We begin with an antibody Fv modelled against elongation factor Tu from Kosakonia, possibly just one domain of that protein. Nothing here has been tested at the bench: the structures and all the changes in binding come from calculation.

The target reads: MRKIYASIKLLDKENGGRASPIPPVQFRCLLLFAGVKELSAYPYDCRIFFEEGDKGVDPGEEIDNVPIAFLSPEKIFPYIQVGTSFTIRDGKIIGDGVITSIDSCI

The starting antibody reads: VH: QVHLQQSGAELLRPGTSVKMSCKASGYTFTNYYIGWTKQRPGHGLEWIGDIYPGYDYINYNEKFKGKATLTADKSSSTAYMQFSSLTSEDSAIYYCARTTLIDGKYLITDYWGQGTSVTVSS VL: DIILTQDELSNPVTSGESVSISCRSSKSLYHEVFLNELNWFLQRPGQSPQLLIYLASKRFSGVSDRFSGSGSGTDFTLEISRVKAEDVGVYYCQQSLYFPPTFGGGTKLEIK

The predicted pose of the binder on its target:
């Protein structure tokens, strides 16, 4: 079950981010790994999923150790490592993050 | 008891717009998606989009971008869908439905409104 | 978009018989984290759709154990045992793994 854990930080509205929080649900978005040559041409579909009772993530907020699963993990996992950075996109750039741990067990 | 009450049938002219409503009761409106689905005879079901009320988190099927506009009003627990530039192909029944997490991570559509019939006459 | 294909039933069903309804996906719906996100709905005549099965095989709350779902990847089946008059309607499969969610064309169940 391949997933990553990441620390993410959202842009505030004044810097082009969302006007409202990311809701505390399964959040579909795209991650762009601009610093990873093999992955930098395209953003990749993922789901950020929050544990029950979470409040979501406010614009400008940083949240640690959120689980993220990719729809095509076989294309991504060979090229990522702890410390890999990415931007978060939902129609536009809404934030960035860094991988804090990787669970690559199939 | 979860209930989704949709607005009444609409008879409209081509080139006009329509705004239909979906009033939710029996649950916390802001904690669930409201999705919209189109049904035409012989064409089955087409997912239009959804909205997570109270958040500016709206997802559209690309086919309906620019055609459909989804909004919600937290104070009245009501979701809205507006269709613009109506044609005869927009004649359909439109359903709203609630989508929730089950087992902490699976999105399922568990309750549906009764449908709003839209007829676009020439 | 993901295409879901449902075959027509060849004949109306005799009350009390069992029936199988198929759904085939143009792309695998299995995910190692989210499993098979394939759902089944029934739309009875004049009514809105109602959820029967989620995750290919899990019955929604209050759904009779006469309904069972199976399959993985691209091929899925809804089984209905001891078919009753109340089972008449159109059965839709729906995938929710890939965006946008899509529905099969529907399979009409009639009783002779």

Numbering runs sequentially along each chain. Antibody residues are always called heavy or light, and all others belong to the target.

The heavy chain lays its tyrosines Y33, Y52, Y55 and Y57 along the target's proline-rich loop and the following strand, from P21 to R28. The light chain covers the neighboring surface, with light F34 against Q26, R47, F49 and A69, light E32 paired with R2, and light E37 paired with R47.

Our first design makes the substitution heavy Y33F, and predicted affinity rises. The tyrosine in CDR-H1 rests on V25 and hydrogen-bonds to the Q26 backbone. Phenylalanine gives up that bond but keeps the packing, so the ring appears to be what matters beside this nonpolar valine. This design becomes the current lead.

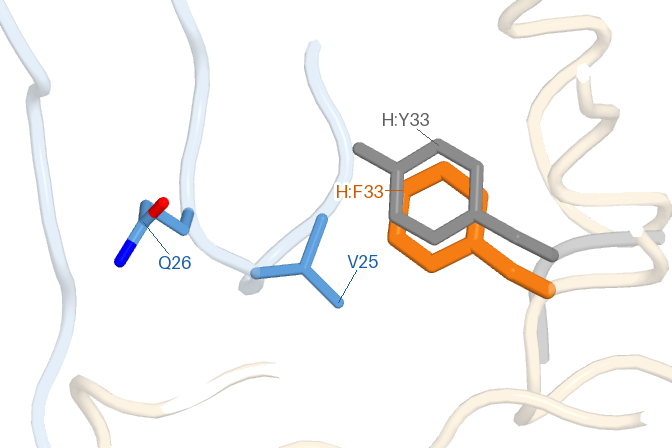
Heavy Y33F beside V25 and Q26, with the old side chain in gray, the new one in orange and target residues in blue. Each close-up shows one of several predicted models, with close polar atoms joined by dashes; the text goes by what most predictions agree on, which may be fewer bonds.

Next come three tryptophans, heavy Y55W, light V33W and light E37W, and the design ranks far lower. In the current lead, heavy Y55 lies along P21 to P24, light V33 touches M1 and A69, and light E37 forms its salt bridge with R47. The variant has no reliable placement on the target. Crowding or the lost charge could be responsible, but we cannot separate them.

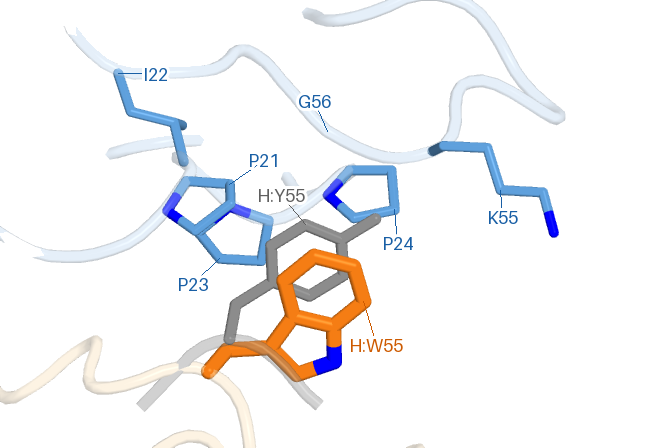
Heavy Y55W with the target's P21 to P24, K55 and G56.

Heavy L101D, heavy Y106D and light L97D together bring a large predicted loss, with no dependable binding pose. Heavy L101 normally packs against V25, heavy Y106 grazes Q26, and the backbone of light L97 bonds to R28 and R47. Carboxylates are costly to strip of water, which may explain why they suit these positions poorly as a set.

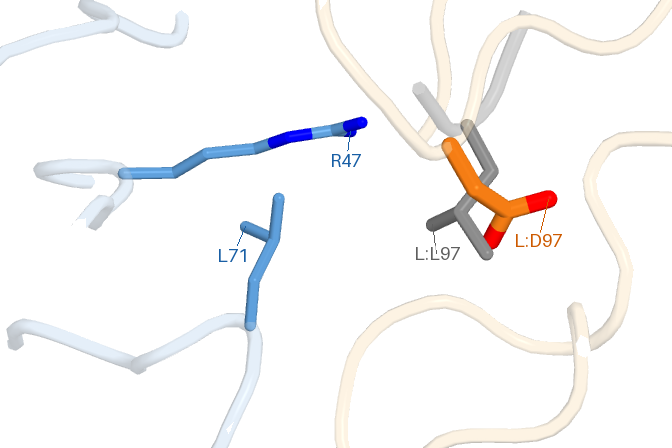
Light L97D near R47 and L71.

With heavy K105R, light E32D and light V33F, predicted affinity falls. Heavy R105 keeps the backbone bond to Q26, and both it and light F33 now reach F49. Light D32 retains the R2 salt bridge but loses the glutamate's packing on M1 and R2 and its bond to the R2 backbone. Heavy Y55 also slips off I22. The added contact with F49 apparently does not make up for these losses.

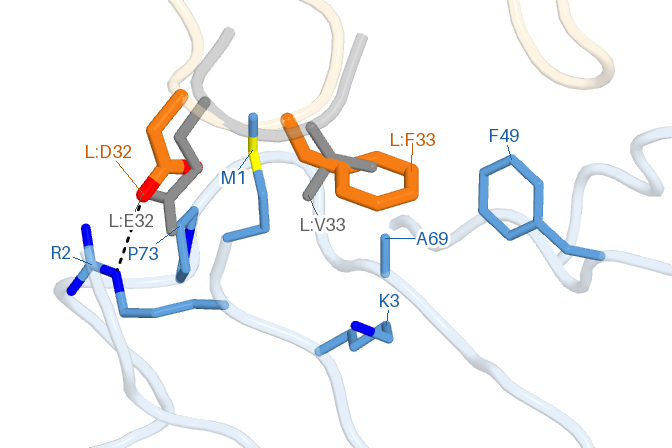
Light V33F and light E32D among M1, R2, K3, F49 and A69.

The CDR-H2 pair heavy Y52D and heavy Y57I is strongly disfavored by the calculation. Both tyrosines lie against P23, with heavy Y52 also covering V25, and heavy Y57 touching F27 and bonding to the R28 backbone. Without them the complex cannot be modelled with confidence. Aromatic faces stack well on proline, and neither replacement offers one.

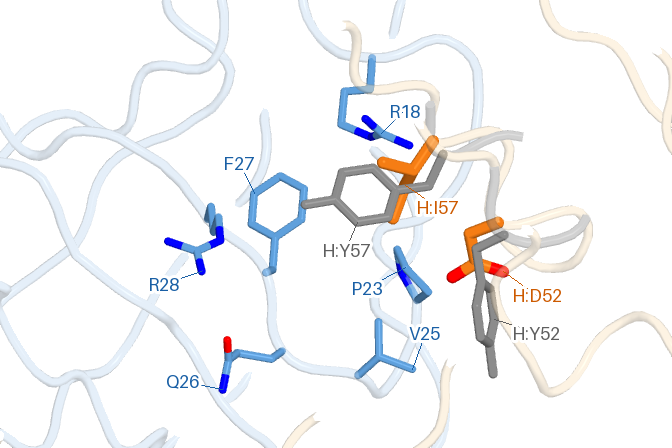
Heavy Y57I and heavy Y52D laid onto the earlier design's pose, near P23, V25, F27 and R28.

Now take heavy Y57E, heavy G104E and light H31G, which give a much poorer predicted binder with an uncertain pose. One glutamate replaces the ring on P23 and F27, and another replaces a glycine that brushes F49 and F50. Light G31 has no side chain to bond to the F70 backbone or pack on L71, as the histidine does. Any of these could contribute.

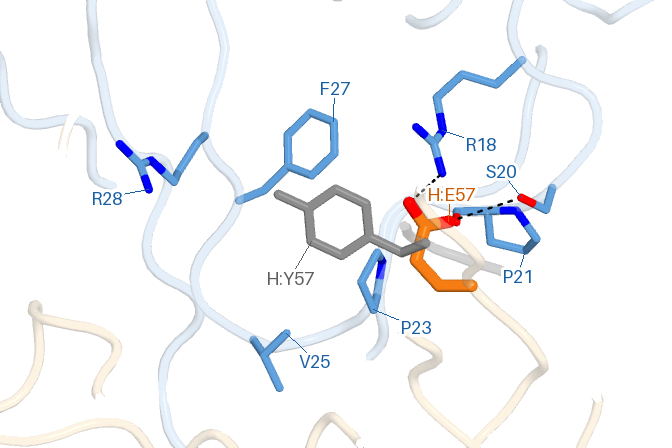
Heavy Y57E with nearby R18, P23, V25, F27 and R28.

Combining light E32D with light F99L yields a predicted gain. Here the shorter acid loses its packing on M1 and R2 but holds both the salt bridge and the bond to the R2 backbone. In CDR-L3, leucine settles against R28, which phenylalanine hardly reaches, and heavy Y55 gains a backbone bond to R18. Light E32D has now appeared in both a loss and a gain, so its own effect is unresolved. Both substitutions enter the current lead.

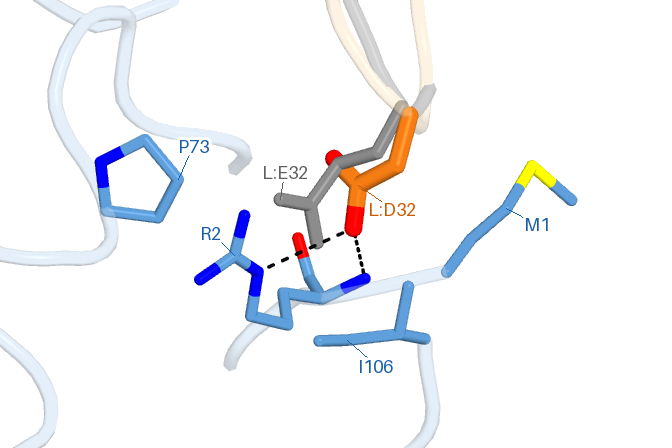
Light E32D with M1, R2, P73 and I106.

We then add heavy L107Y, light L35G and light Y98F, and predicted affinity rises sharply. The leucine in CDR-H3 only skims Q26, whereas heavy Y107 packs against it and hydrogen-bonds to its backbone. Light 35 makes no consistent target contact before or after, and light 98 stays on L71. The new tyrosine is the most visible explanation, although the glycine could act through loop shape. All three are carried forward.

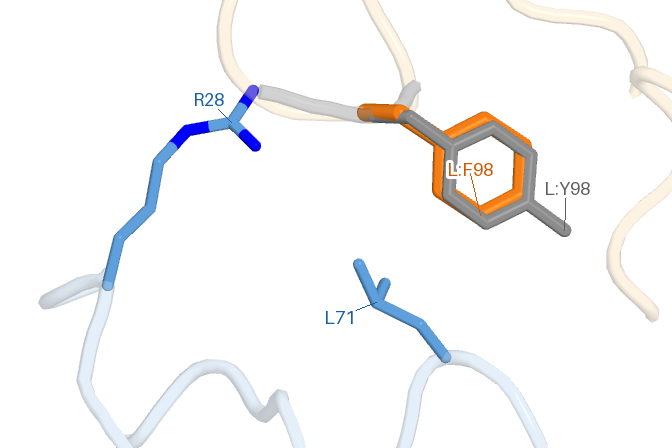
Light Y98F beside R28 and L71.

A design with light Y30D, light V33F and light L99F ranks lower. Light 30 has no lasting target contact either way, and light 99 still lies against R28. Light F33 adds F49 to the valine's contacts with M1, K3 and A69, and light L97 picks up L71. These contacts do not explain the drop, though light V33F has now featured twice in a predicted loss.

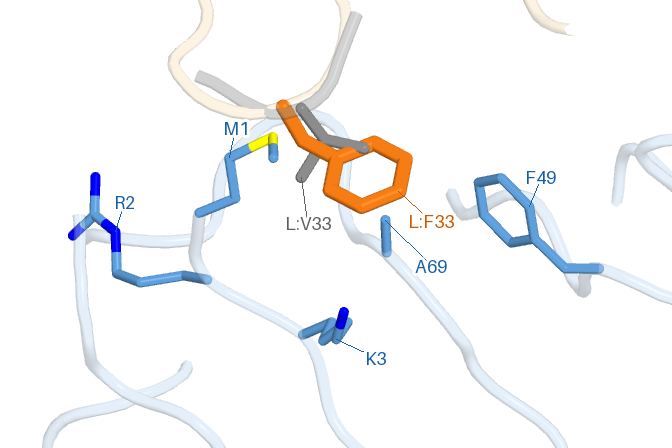
Light V33F among M1, R2, K3, F49 and A69.

Heavy Y52D, heavy Y107L and light F34L cause a steep fall in predicted affinity and leave the pose unresolved. They remove the ring on P23 and V25, the tyrosine bonded to Q26, and the ring on R47, F49 and A69. Losing so much flat packing surface is a plausible cause, with no single substitution to blame.

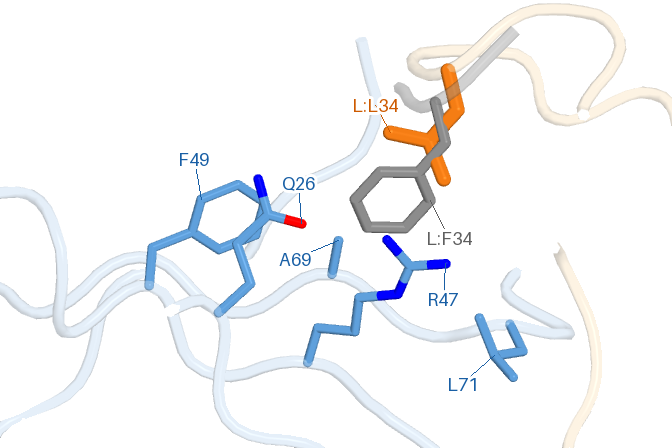
Light F34L laid onto the earlier design's pose, near Q26, R47, F49, A69 and L71.

When heavy Y57F is paired with light F98D, the design ranks far lower and has no trustworthy pose. The first substitution removes the hydroxyl that bonds to the R28 backbone. The second puts a charge where a ring rests on L71, and a leucine has little to offer a carboxylate.

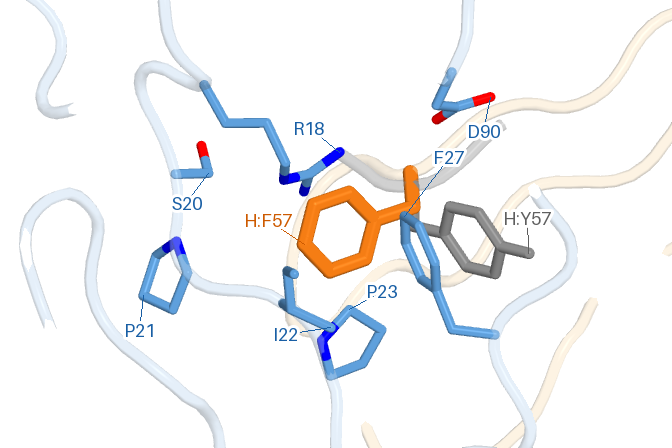
Heavy Y57F laid onto the earlier design's pose, near R18, S20 to P23, F27 and D90.

Heavy Y57W with light F34Y is also heavily disfavored by the calculation, again without a clear placement. Both positions stay aromatic, but tryptophan changes the shape presented to P23, V25 and F27, and tyrosine adds a hydroxyl near R47, F49 and A69. At least one of these sites seems to need a closer fit than just any ring provides.

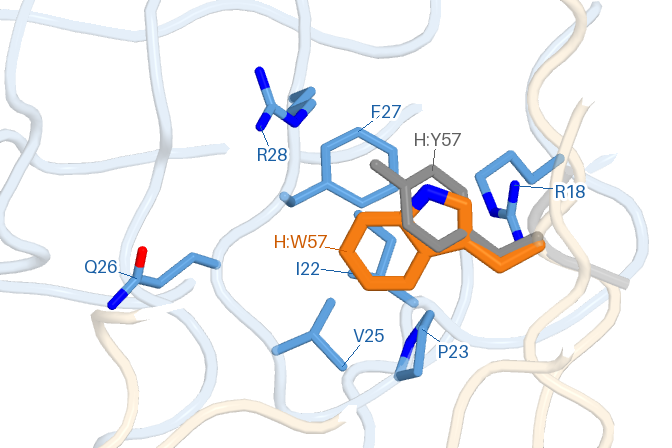
Heavy Y57W laid onto the earlier design's pose, near R18, P23 and V25 to R28.

Heavy Y57F returns, this time with light F98L, and the result is a poorer predicted binder. Heavy F57 keeps P23 and F27 but loses V25 and the R28 bond, while the backbone bond of heavy Y55 shifts from R18 to S20. Light L98 still packs on L71. This design differs from the heavy Y57F and light F98D design only at light 98, and its milder loss suggests that position prefers a nonpolar side chain to an acid.

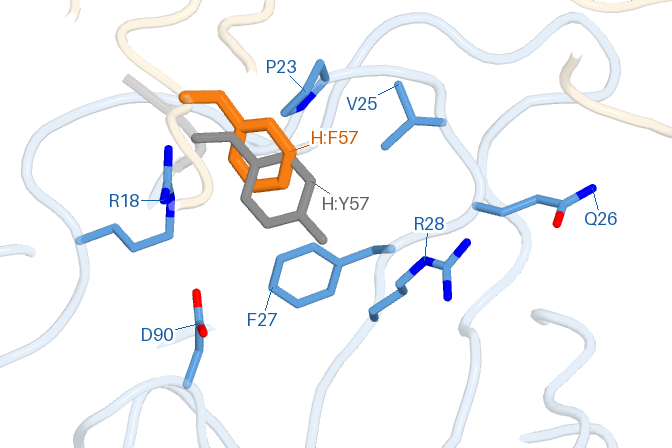
Heavy Y57F with R18, P23, V25 to R28 and D90.

On its own, light F98Y leaves predicted affinity essentially unchanged. Either ring packs on L71, so the hydroxyl seems to matter little. That points to heavy L107Y, light L35G or both as the source of the earlier large gain. The current lead keeps phenylalanine.

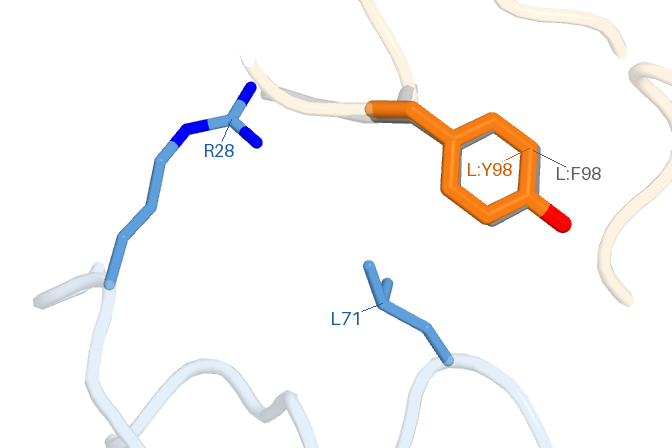
Light F98Y beside R28 and L71.

Heavy F33L plus light F34D produces a large predicted loss, and the model finds no convincing pose. The rings on V25 and on R47, F49 and A69 are both gone. Aspartate might in principle pair with R47, but it cannot replace a broad nonpolar face.

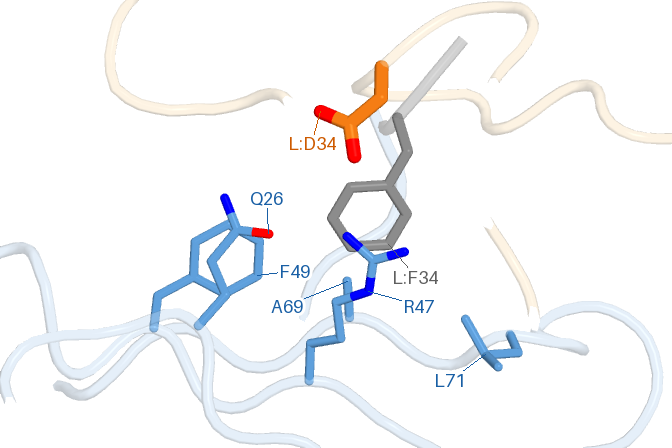
Light F34D laid onto the earlier design's pose, near Q26, R47, F49, A69 and L71.

With heavy N59Q, the design ranks about level with the current lead. Both amides make only glancing contact with R28, so the extra length apparently finds nothing useful, and asparagine stays.

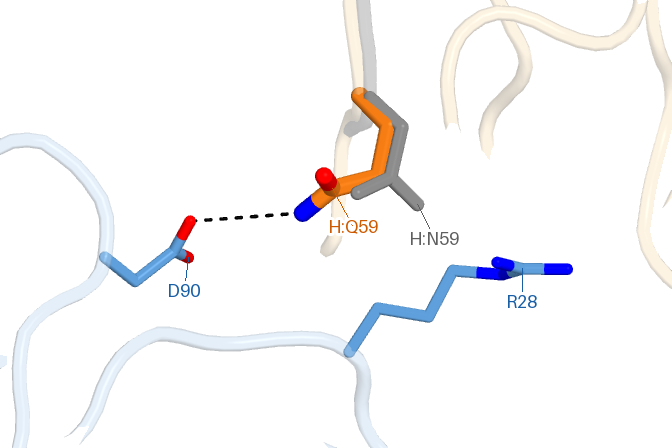
Heavy N59Q near R28 and D90.

The best design overall therefore carries heavy Y33F and L107Y, and light E32D, L35G, Y98F and F99L. It is a far better predicted binder than the start, with a confidently modelled interface.

Its sequence is: VH: QVHLQQSGAELLRPGTSVKMSCKASGYTFTNYFIGWTKQRPGHGLEWIGDIYPGYDYINYNEKFKGKATLTADKSSSTAYMQFSSLTSEDSAIYYCARTTLIDGKYYITDYWGQGTSVTVSS VL: DIILTQDELSNPVTSGESVSISCRSSKSLYHDVFGNELNWFLQRPGQSPQLLIYLASKRFSGVSDRFSGSGSGTDFTLEISRVKAEDVGVYYCQQSLFLPPTFGGGTKLEIK

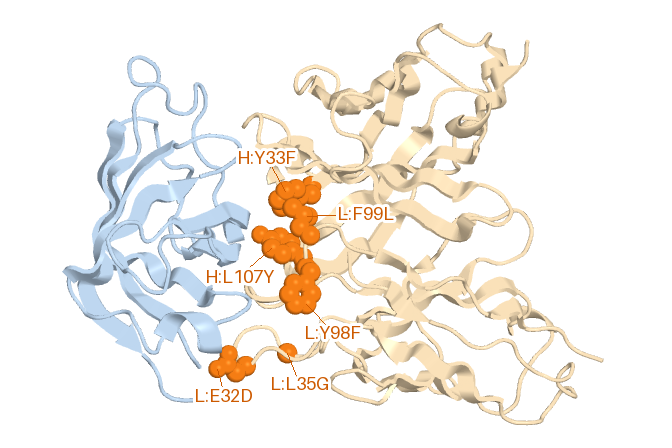
The whole final complex, with the target in pale blue, the antibody in pale orange and side chains that differ from the start as orange spheres.

So what does this target want? The predictions favor aromatic rings along P21 to F27: phenylalanine at heavy 33 and tyrosines at heavy 52, 55 and 57, with heavy Y57 also bonding to the R28 backbone. They favor heavy Y107 reaching Q26, accompanied by light G35. On the light chain, the preferred arrangement has acids at 32 and 37 facing R2 and R47, histidine at 31 by F70, a compact valine at 33, phenylalanine at 34, either phenylalanine or tyrosine at 98 on L71, and leucine at 99 against R28.

Much of the evidence comes from grouped substitutions, so the warnings apply mainly to combinations. The calculations argue against putting acids in place of nonpolar packing residues, replacing heavy Y57 or light F34, and adding bulk at light 33 merely to touch more of the target.